The surface this nanobody covers is made mostly of loops, with a short stretch of helix at one side and a few strand residues nearby. It offers aromatic rings, exposed backbone and a scattering of charges. The target is a DUF192 domain-containing protein from an unclassified Sphingomonas.

Target sequence: MRNVVTSFTSDSAEKVAGSSRIVSVRITGAGGDHVFQAELACTEAEQLRGLMFRTDLVPESAMLFAPYPPDGSEPRETSFWMKDTPSSLDILFVRADGTIAQIAENTVPFSKASIPSGEPVSAVLELCAGRVSELGISETDLVSWSAIGEYNRHA

Starting nanobody: QVQLQESGGGLVQAGGSLRLSCAASGSISSNNNRGWYRQAPGKQRELLASIDDDGETEYADSVKDRFTISRDNAKNTVYLQINSLKPEDTAVYYCNSADPGDGNWGDIYWGQGTQVTVSS

All structures and binding outcomes here are computed predictions, and none has been measured. Residues are numbered sequentially along each chain, not by an antibody scheme.

At the start, the binder's CDR3 runs along target residues E77 to W81 and reaches the helix at Q47 and L48. CDR1 and CDR2 meet the target loop around K112, while binder framework residues Y37 and W110 rest on target P116. Each mutant is made from and compared with the current lead, initially this starting design.

What does N33I do in the binder's CDR1?

Result: It is predicted to be neutral, and the lead stands. The asparagine lies against target W81 and hydrogen-bonds to S114 and the backbone of K112. Isoleucine only grazes target K112, which suggests that those polar contacts contribute little on balance.

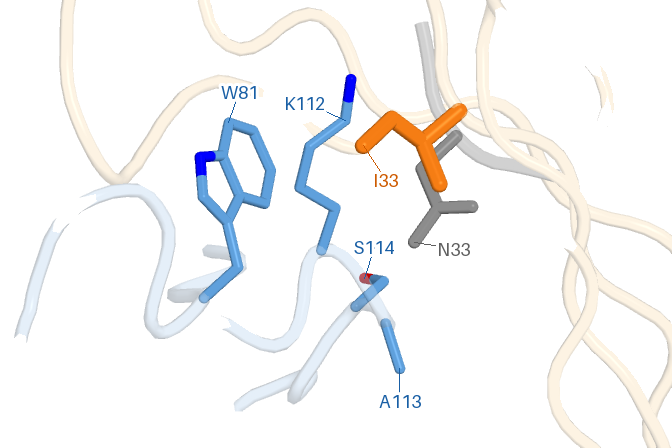
N33I beside target W81, K112 and S114, with the old side chain gray, the new one orange and target residues blue. Throughout, dashed lines are the polar contacts of just the one model drawn; the text follows the consensus of the predictions, so the two can differ.

How does the CDR3 substitution W105S fare?

Result: Computed binding stays about the same, so the lead keeps tryptophan. Its ring spans target Q47, L48, Y68, P70 and F80, whereas serine retains only F80. The hydrogen bond to the target's Q47 backbone goes too, but binder N104 forms one there, perhaps compensating in part.

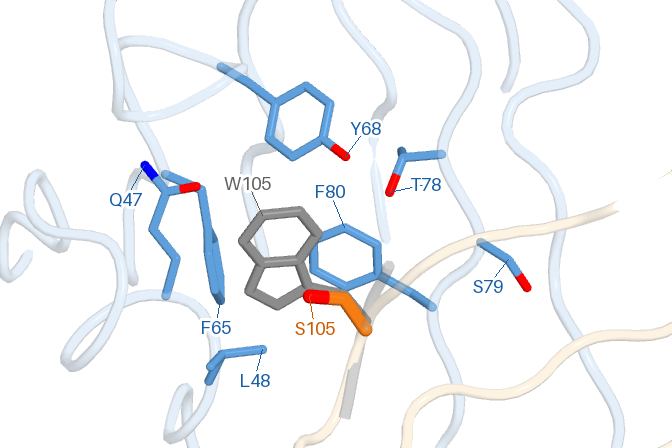
W105S among target Q47, L48, Y68 and F80.

What about an aliphatic side chain in the same place, W105L?

Result: This is also predicted to be neutral and is not adopted. Leucine touches target Y68 and F80, while binder N104 gains hydrogen bonds to the backbone of target W81 and K83. The broad aromatic contact appears replaceable.

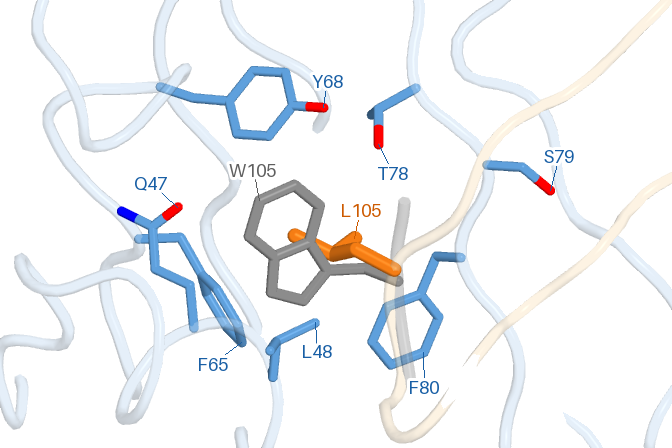
W105L with target Q47, L48, Y68 and F80.

What happens when D107K reverses a charge in CDR3?

Result: Computed binding goes down, and the mutant is dropped. Aspartate forms a salt bridge with target R76 and a hydrogen bond with Y68. The lysine mutant cannot be placed reliably, so repulsion from the target's arginine is a plausible explanation without a structure to support it.

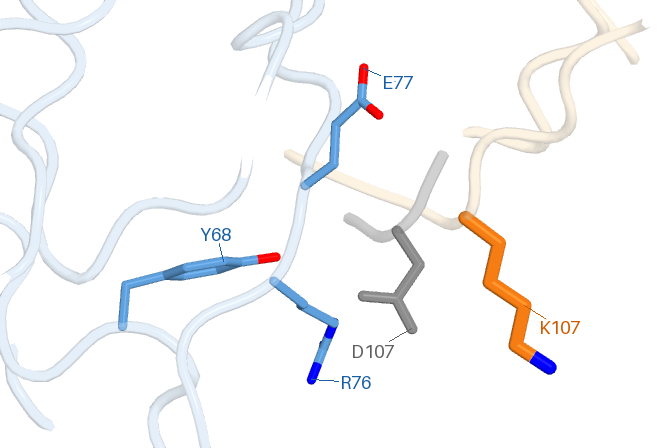
D107K near target Y68, R76 and E77.

How does the interface respond to N104R in CDR3?

Result: There is a predicted gain, and this mutant becomes the current lead. Arginine keeps the asparagine's main-chain hydrogen bonds with target L48 and W81. Its long side chain also lies against target L48 and M52, hydrogen-bonds to the W81 backbone and forms a salt bridge with E126. A nonpolar stem ending in a positive charge seems well matched to this site. Elsewhere, binder D102 pairs with target K83, and binder G106 loses its hydrogen bond to target T78.

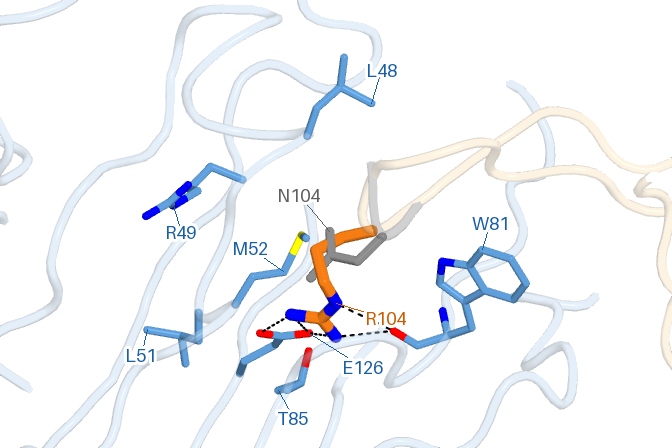
N104R among target L48, M52, W81 and E126.

What comes of giving a CDR3 glycine a side chain with G106L?

Result: The substitution is predicted to impair binding and is set aside. Leucine preserves the backbone pairing with target S79 and adds contact with S79, W81 and S114. However, binder N33 loses its contacts with target W81 and K112, and binder D52 no longer rests against that lysine. The added bulk may displace its neighbours.

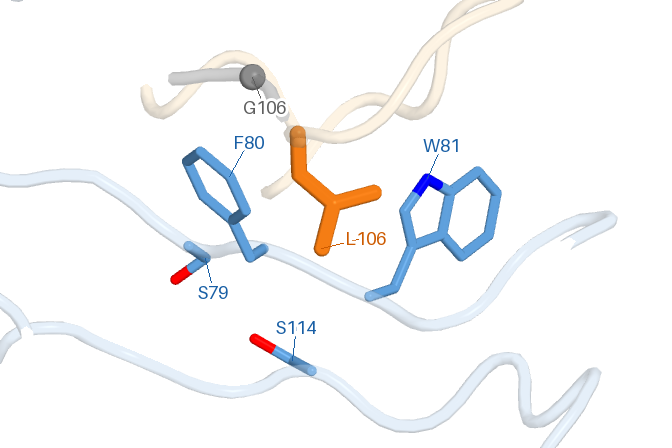
G106L beside target S79, W81 and S114.

How does N33Y+S50P, spanning CDR1 and CDR2, compare with the lead?

Result: It gives a predicted loss, and neither substitution is kept. Tyrosine contacts target W81 and K112 but lacks the asparagine's hydrogen bond, while proline, like serine, only brushes target A113. Binder D53 and D54 lose salt bridges to target K112, and binder I108 leaves target P116. Either the larger ring or proline's backbone constraint could be responsible.

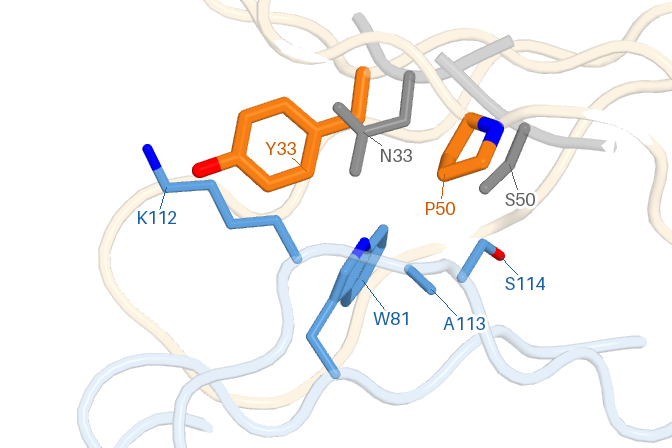
N33Y+S50P with target W81, K112, A113 and S114.

What follows when D107Q removes a charge in CDR3?

Result: It is predicted to be deleterious, so aspartate stays. The salt bridge to target R76 disappears, and glutamine finds no lasting partner. Taken with the lysine mutant, this suggests that the negative charge itself is useful here.

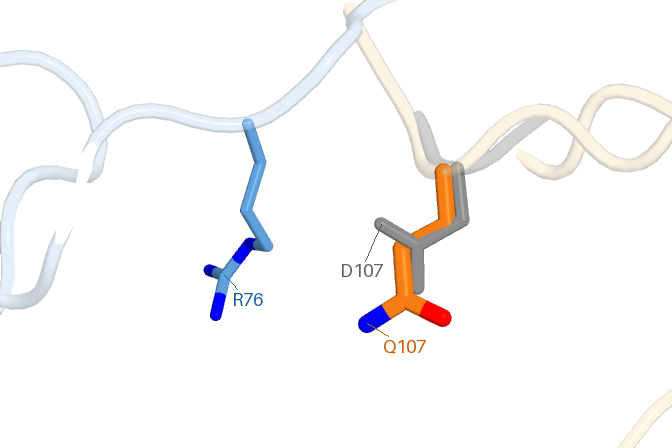
D107Q next to target R76.

What is the effect of a short, branched side chain in R104T?

Result: Computed binding goes down sharply, and the lead retains arginine. Threonine keeps the main-chain bonds to target L48 and W81 and still touches M52, but loses the E126 salt bridge and the packing against L48. Binder D54 and D102 also lose their salt bridges, although binder Y37 gains a hydrogen bond to the target's S114 backbone. Backbone pairing apparently cannot make up for arginine's reach and charge.

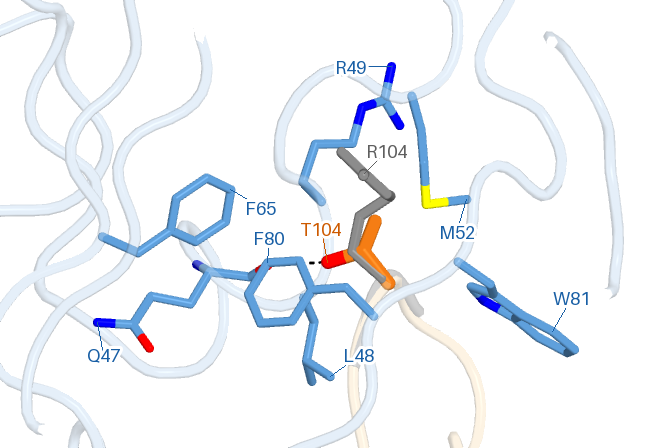
R104T among target L48, M52, F80 and W81.

How do two polar substitutions in CDR3, R104S+W105Q, fare together?

Result: The predicted loss is large, and the pair is discarded. No dependable arrangement emerges to show what replaces the arginine's bridge to target E126 or the tryptophan's packing. Since binder position 105 tolerates serine and leucine in the starting design, the missing arginine is the likelier cause, though this mutant does not isolate it.

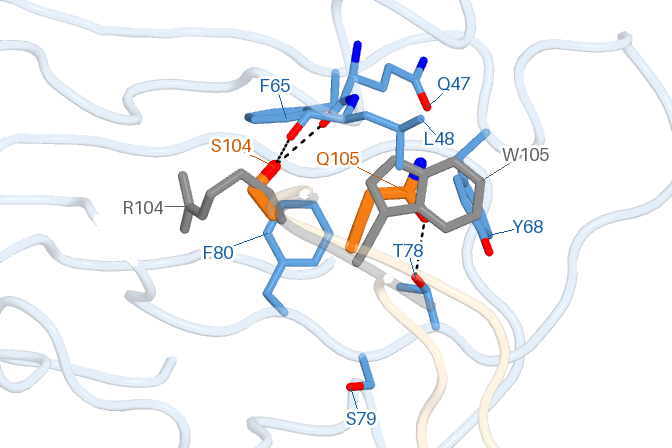
R104S+W105Q with target Q47, L48, Y68 and F80.

What if R104G removes that side chain entirely?

Result: This is predicted to impair binding severely, and the lead is unchanged. The mutant's placement is too uncertain to read contacts from. Glycine cannot supply arginine's side-chain interactions with target M52 and E126, and it may also loosen the loop.

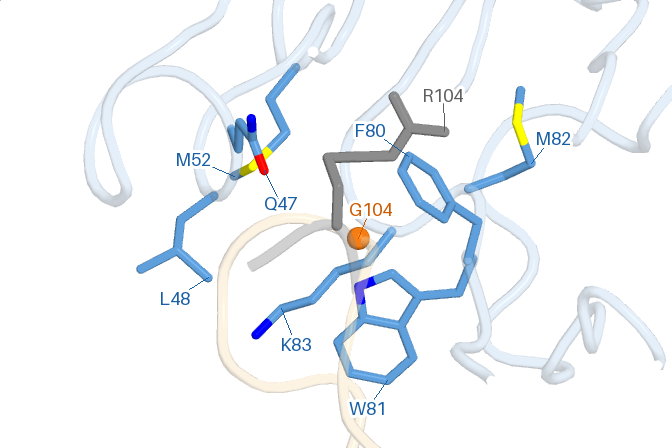
R104G near target L48, M52, F80 and W81.

What does N33V+P100F do across CDR1 and CDR3?

Result: Computed binding goes up, and both substitutions join N104R in the current lead. The old residues both touch target W81. Valine now contacts target W81 and S114, phenylalanine spreads over S79, F80, W81 and S114, and binder N31 also settles against W81. Broader nonpolar cover around this tryptophan may outweigh the polar contacts lost at target K112 and K83. Neither substitution can be credited alone.

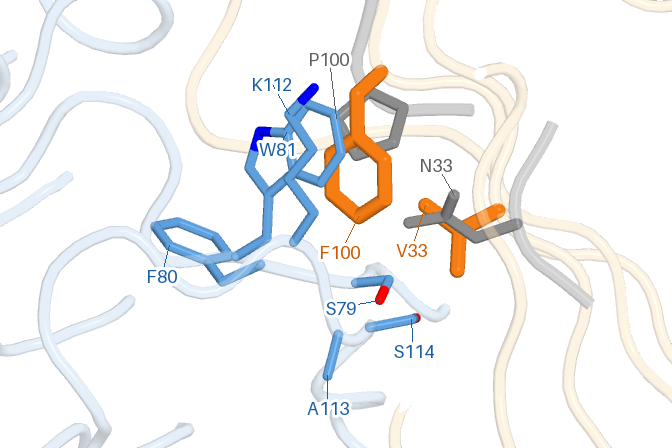
N33V+P100F beside target S79, F80, W81 and S114.

How does this lead respond to R104N+G106A in CDR3?

Result: The pair is predicted to be strongly deleterious and is not retained. Asparagine hydrogen-bonds to the backbone of target Q47 and L48, but lacks arginine's links to T85 and E126. Alanine keeps the main-chain pairing with target S79 and adds a bond to T78, while binder I108 and W110 lose contact with target P116. Losing arginine probably matters, though alanine may contribute.

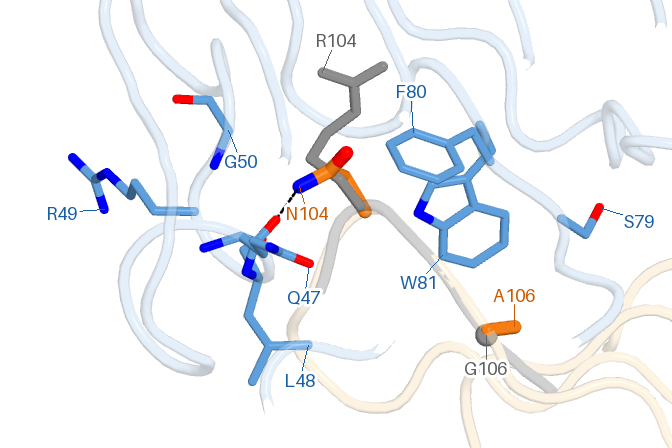
R104N+G106A with target Q47, L48, S79 and W81.

What does W105L do now that the binder carries V33, F100 and R104?

Result: Predicted binding is essentially unchanged, and tryptophan remains. Leucine keeps target Y68 and F80 and trades Q47, L48 and P70 for F65 and V124. Binder R104 adds packing against target F65 and T85. One set of nonpolar contacts seems to serve about as well as the other.

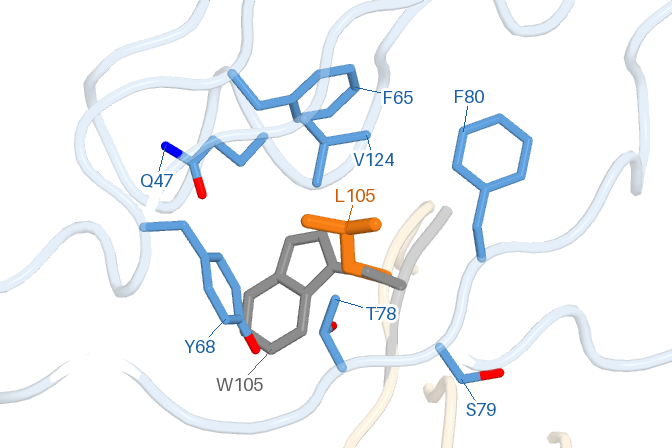
W105L among target F65, Y68, F80 and V124.

What happens with the CDR3 pair D99N+W105L?

Result: It is predicted to be neutral and is not carried forward. Binder position 99 makes no persistent target contact as either residue, and leucine touches target Q47, L48, F65 and F80. Binder D53 takes over from D52 in bridging to target K112, suggesting that these neighbouring acids can stand in for each other.

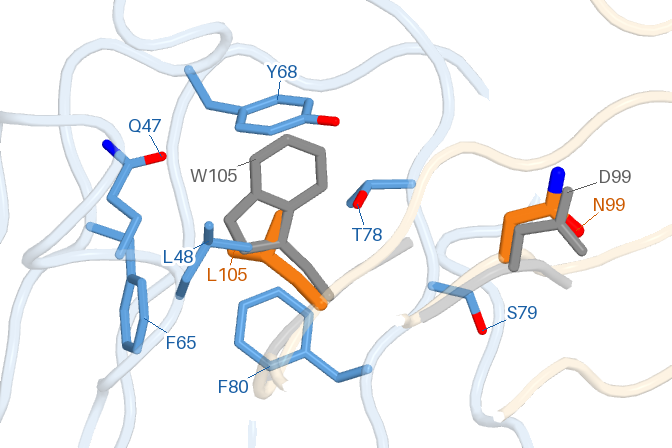
D99N+W105L with target Q47, L48, F65 and F80.

What comes of replacing two CDR2 acids through D52T+E58N?

Result: Computed binding holds level, as does the lead. Threonine rests against target K112 in place of a salt bridge. Asparagine loses the glutamate's hydrogen bond to target S111 and only skims A113. Binder D54 remains available to the target's lysine, which may explain the tolerance.

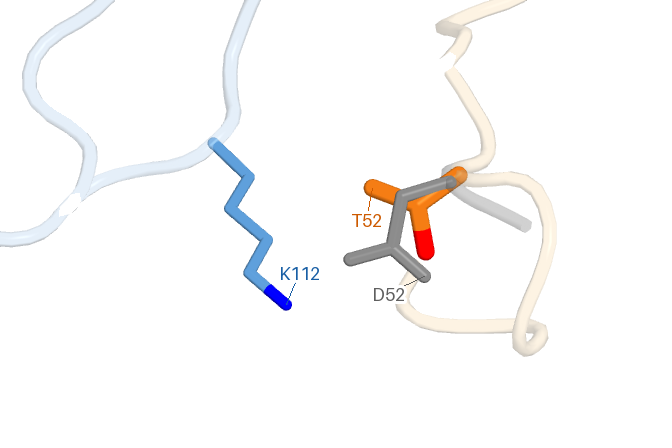
D52T next to target K112.

How does W105G, which removes the whole indole ring, affect the design?

Result: There is no clear predicted gain or loss, and the lead stays. Glycine makes only glancing contact with target Y68, T78, S79 and F80. Binder R104 loses its packing against target L48, while binder G106 gains a hydrogen bond to target T78. The contacts do not explain why so much packing can go at so little cost.

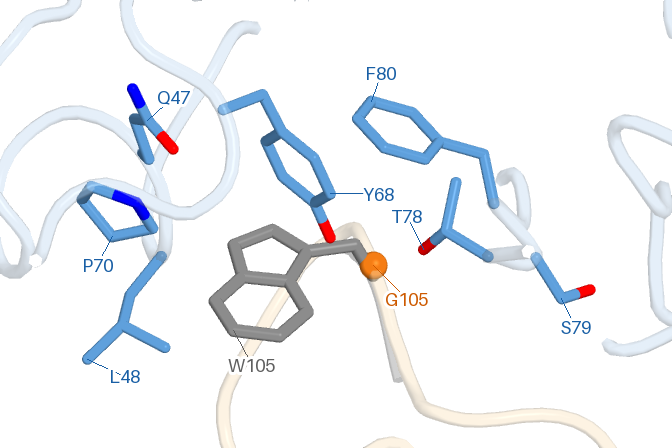
W105G among target Q47, L48, Y68, P70 and F80.

What does an aromatic side chain do in R104F?

Result: It is predicted to impair binding, so arginine is kept. Phenylalanine preserves the main-chain bonds and lies against target R49, G50, M52, F65, F80 and E126, but cannot form the salt bridge to E126 or the hydrogen bond to T85. The loss is milder than with threonine or glycine in the earlier lead, suggesting that filling the site supplies part of arginine's value.

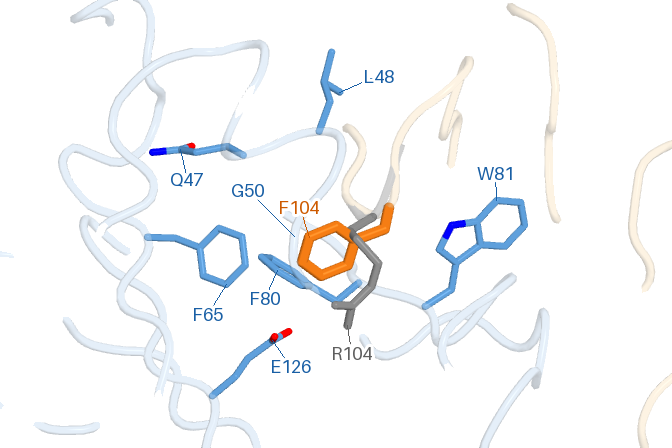
R104F among target G50, F65, F80 and E126.

The best design overall carries N33V+P100F+N104R. It shows a large predicted gain over the start, with moderate confidence in its modelled interface.

Final nanobody: QVQLQESGGGLVQAGGSLRLSCAASGSISSNNVRGWYRQAPGKQRELLASIDDDGETEYADSVKDRFTISRDNAKNTVYLQINSLKPEDTAVYYCNSADFGDGRWGDIYWGQGTQVTVSS

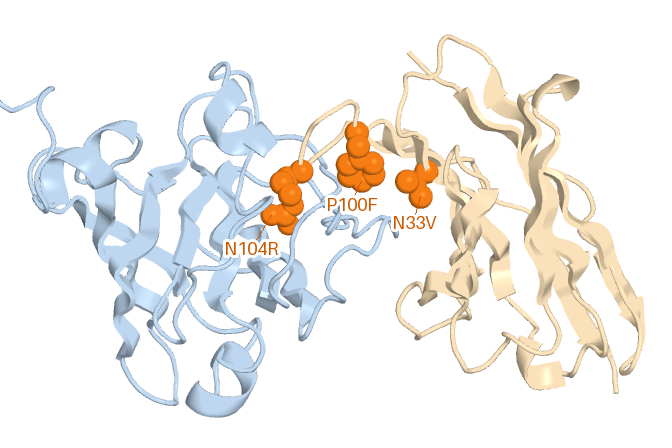
The whole final complex, with the target pale blue, the binder pale orange and the side chains of N33V+P100F+N104R as orange spheres.

Against this target, the predictions most clearly favor arginine at binder position 104, long enough to lie along target L48, M52 and F80 and charged to pair with E126. They also favor an acid at binder 107 facing target R76, and valine at binder 33 together with phenylalanine at 100 around target W81. These side chains sit on a CDR3 whose backbone pairs with target L48, S79 and W81, with glycine the best-supported choice at binder 106. Binder Y37, I108 and W110 cover target P116, although their importance is untested.

Binder position 105 accepts large or small residues despite its broad contact, and the acids at 52 and 58 can be replaced together with little predicted effect. The predictions argue against shortening or neutralizing binder R104, removing or reversing the charge at 107, placing a bulky leucine at 106, and combining tyrosine at 33 with proline at 50.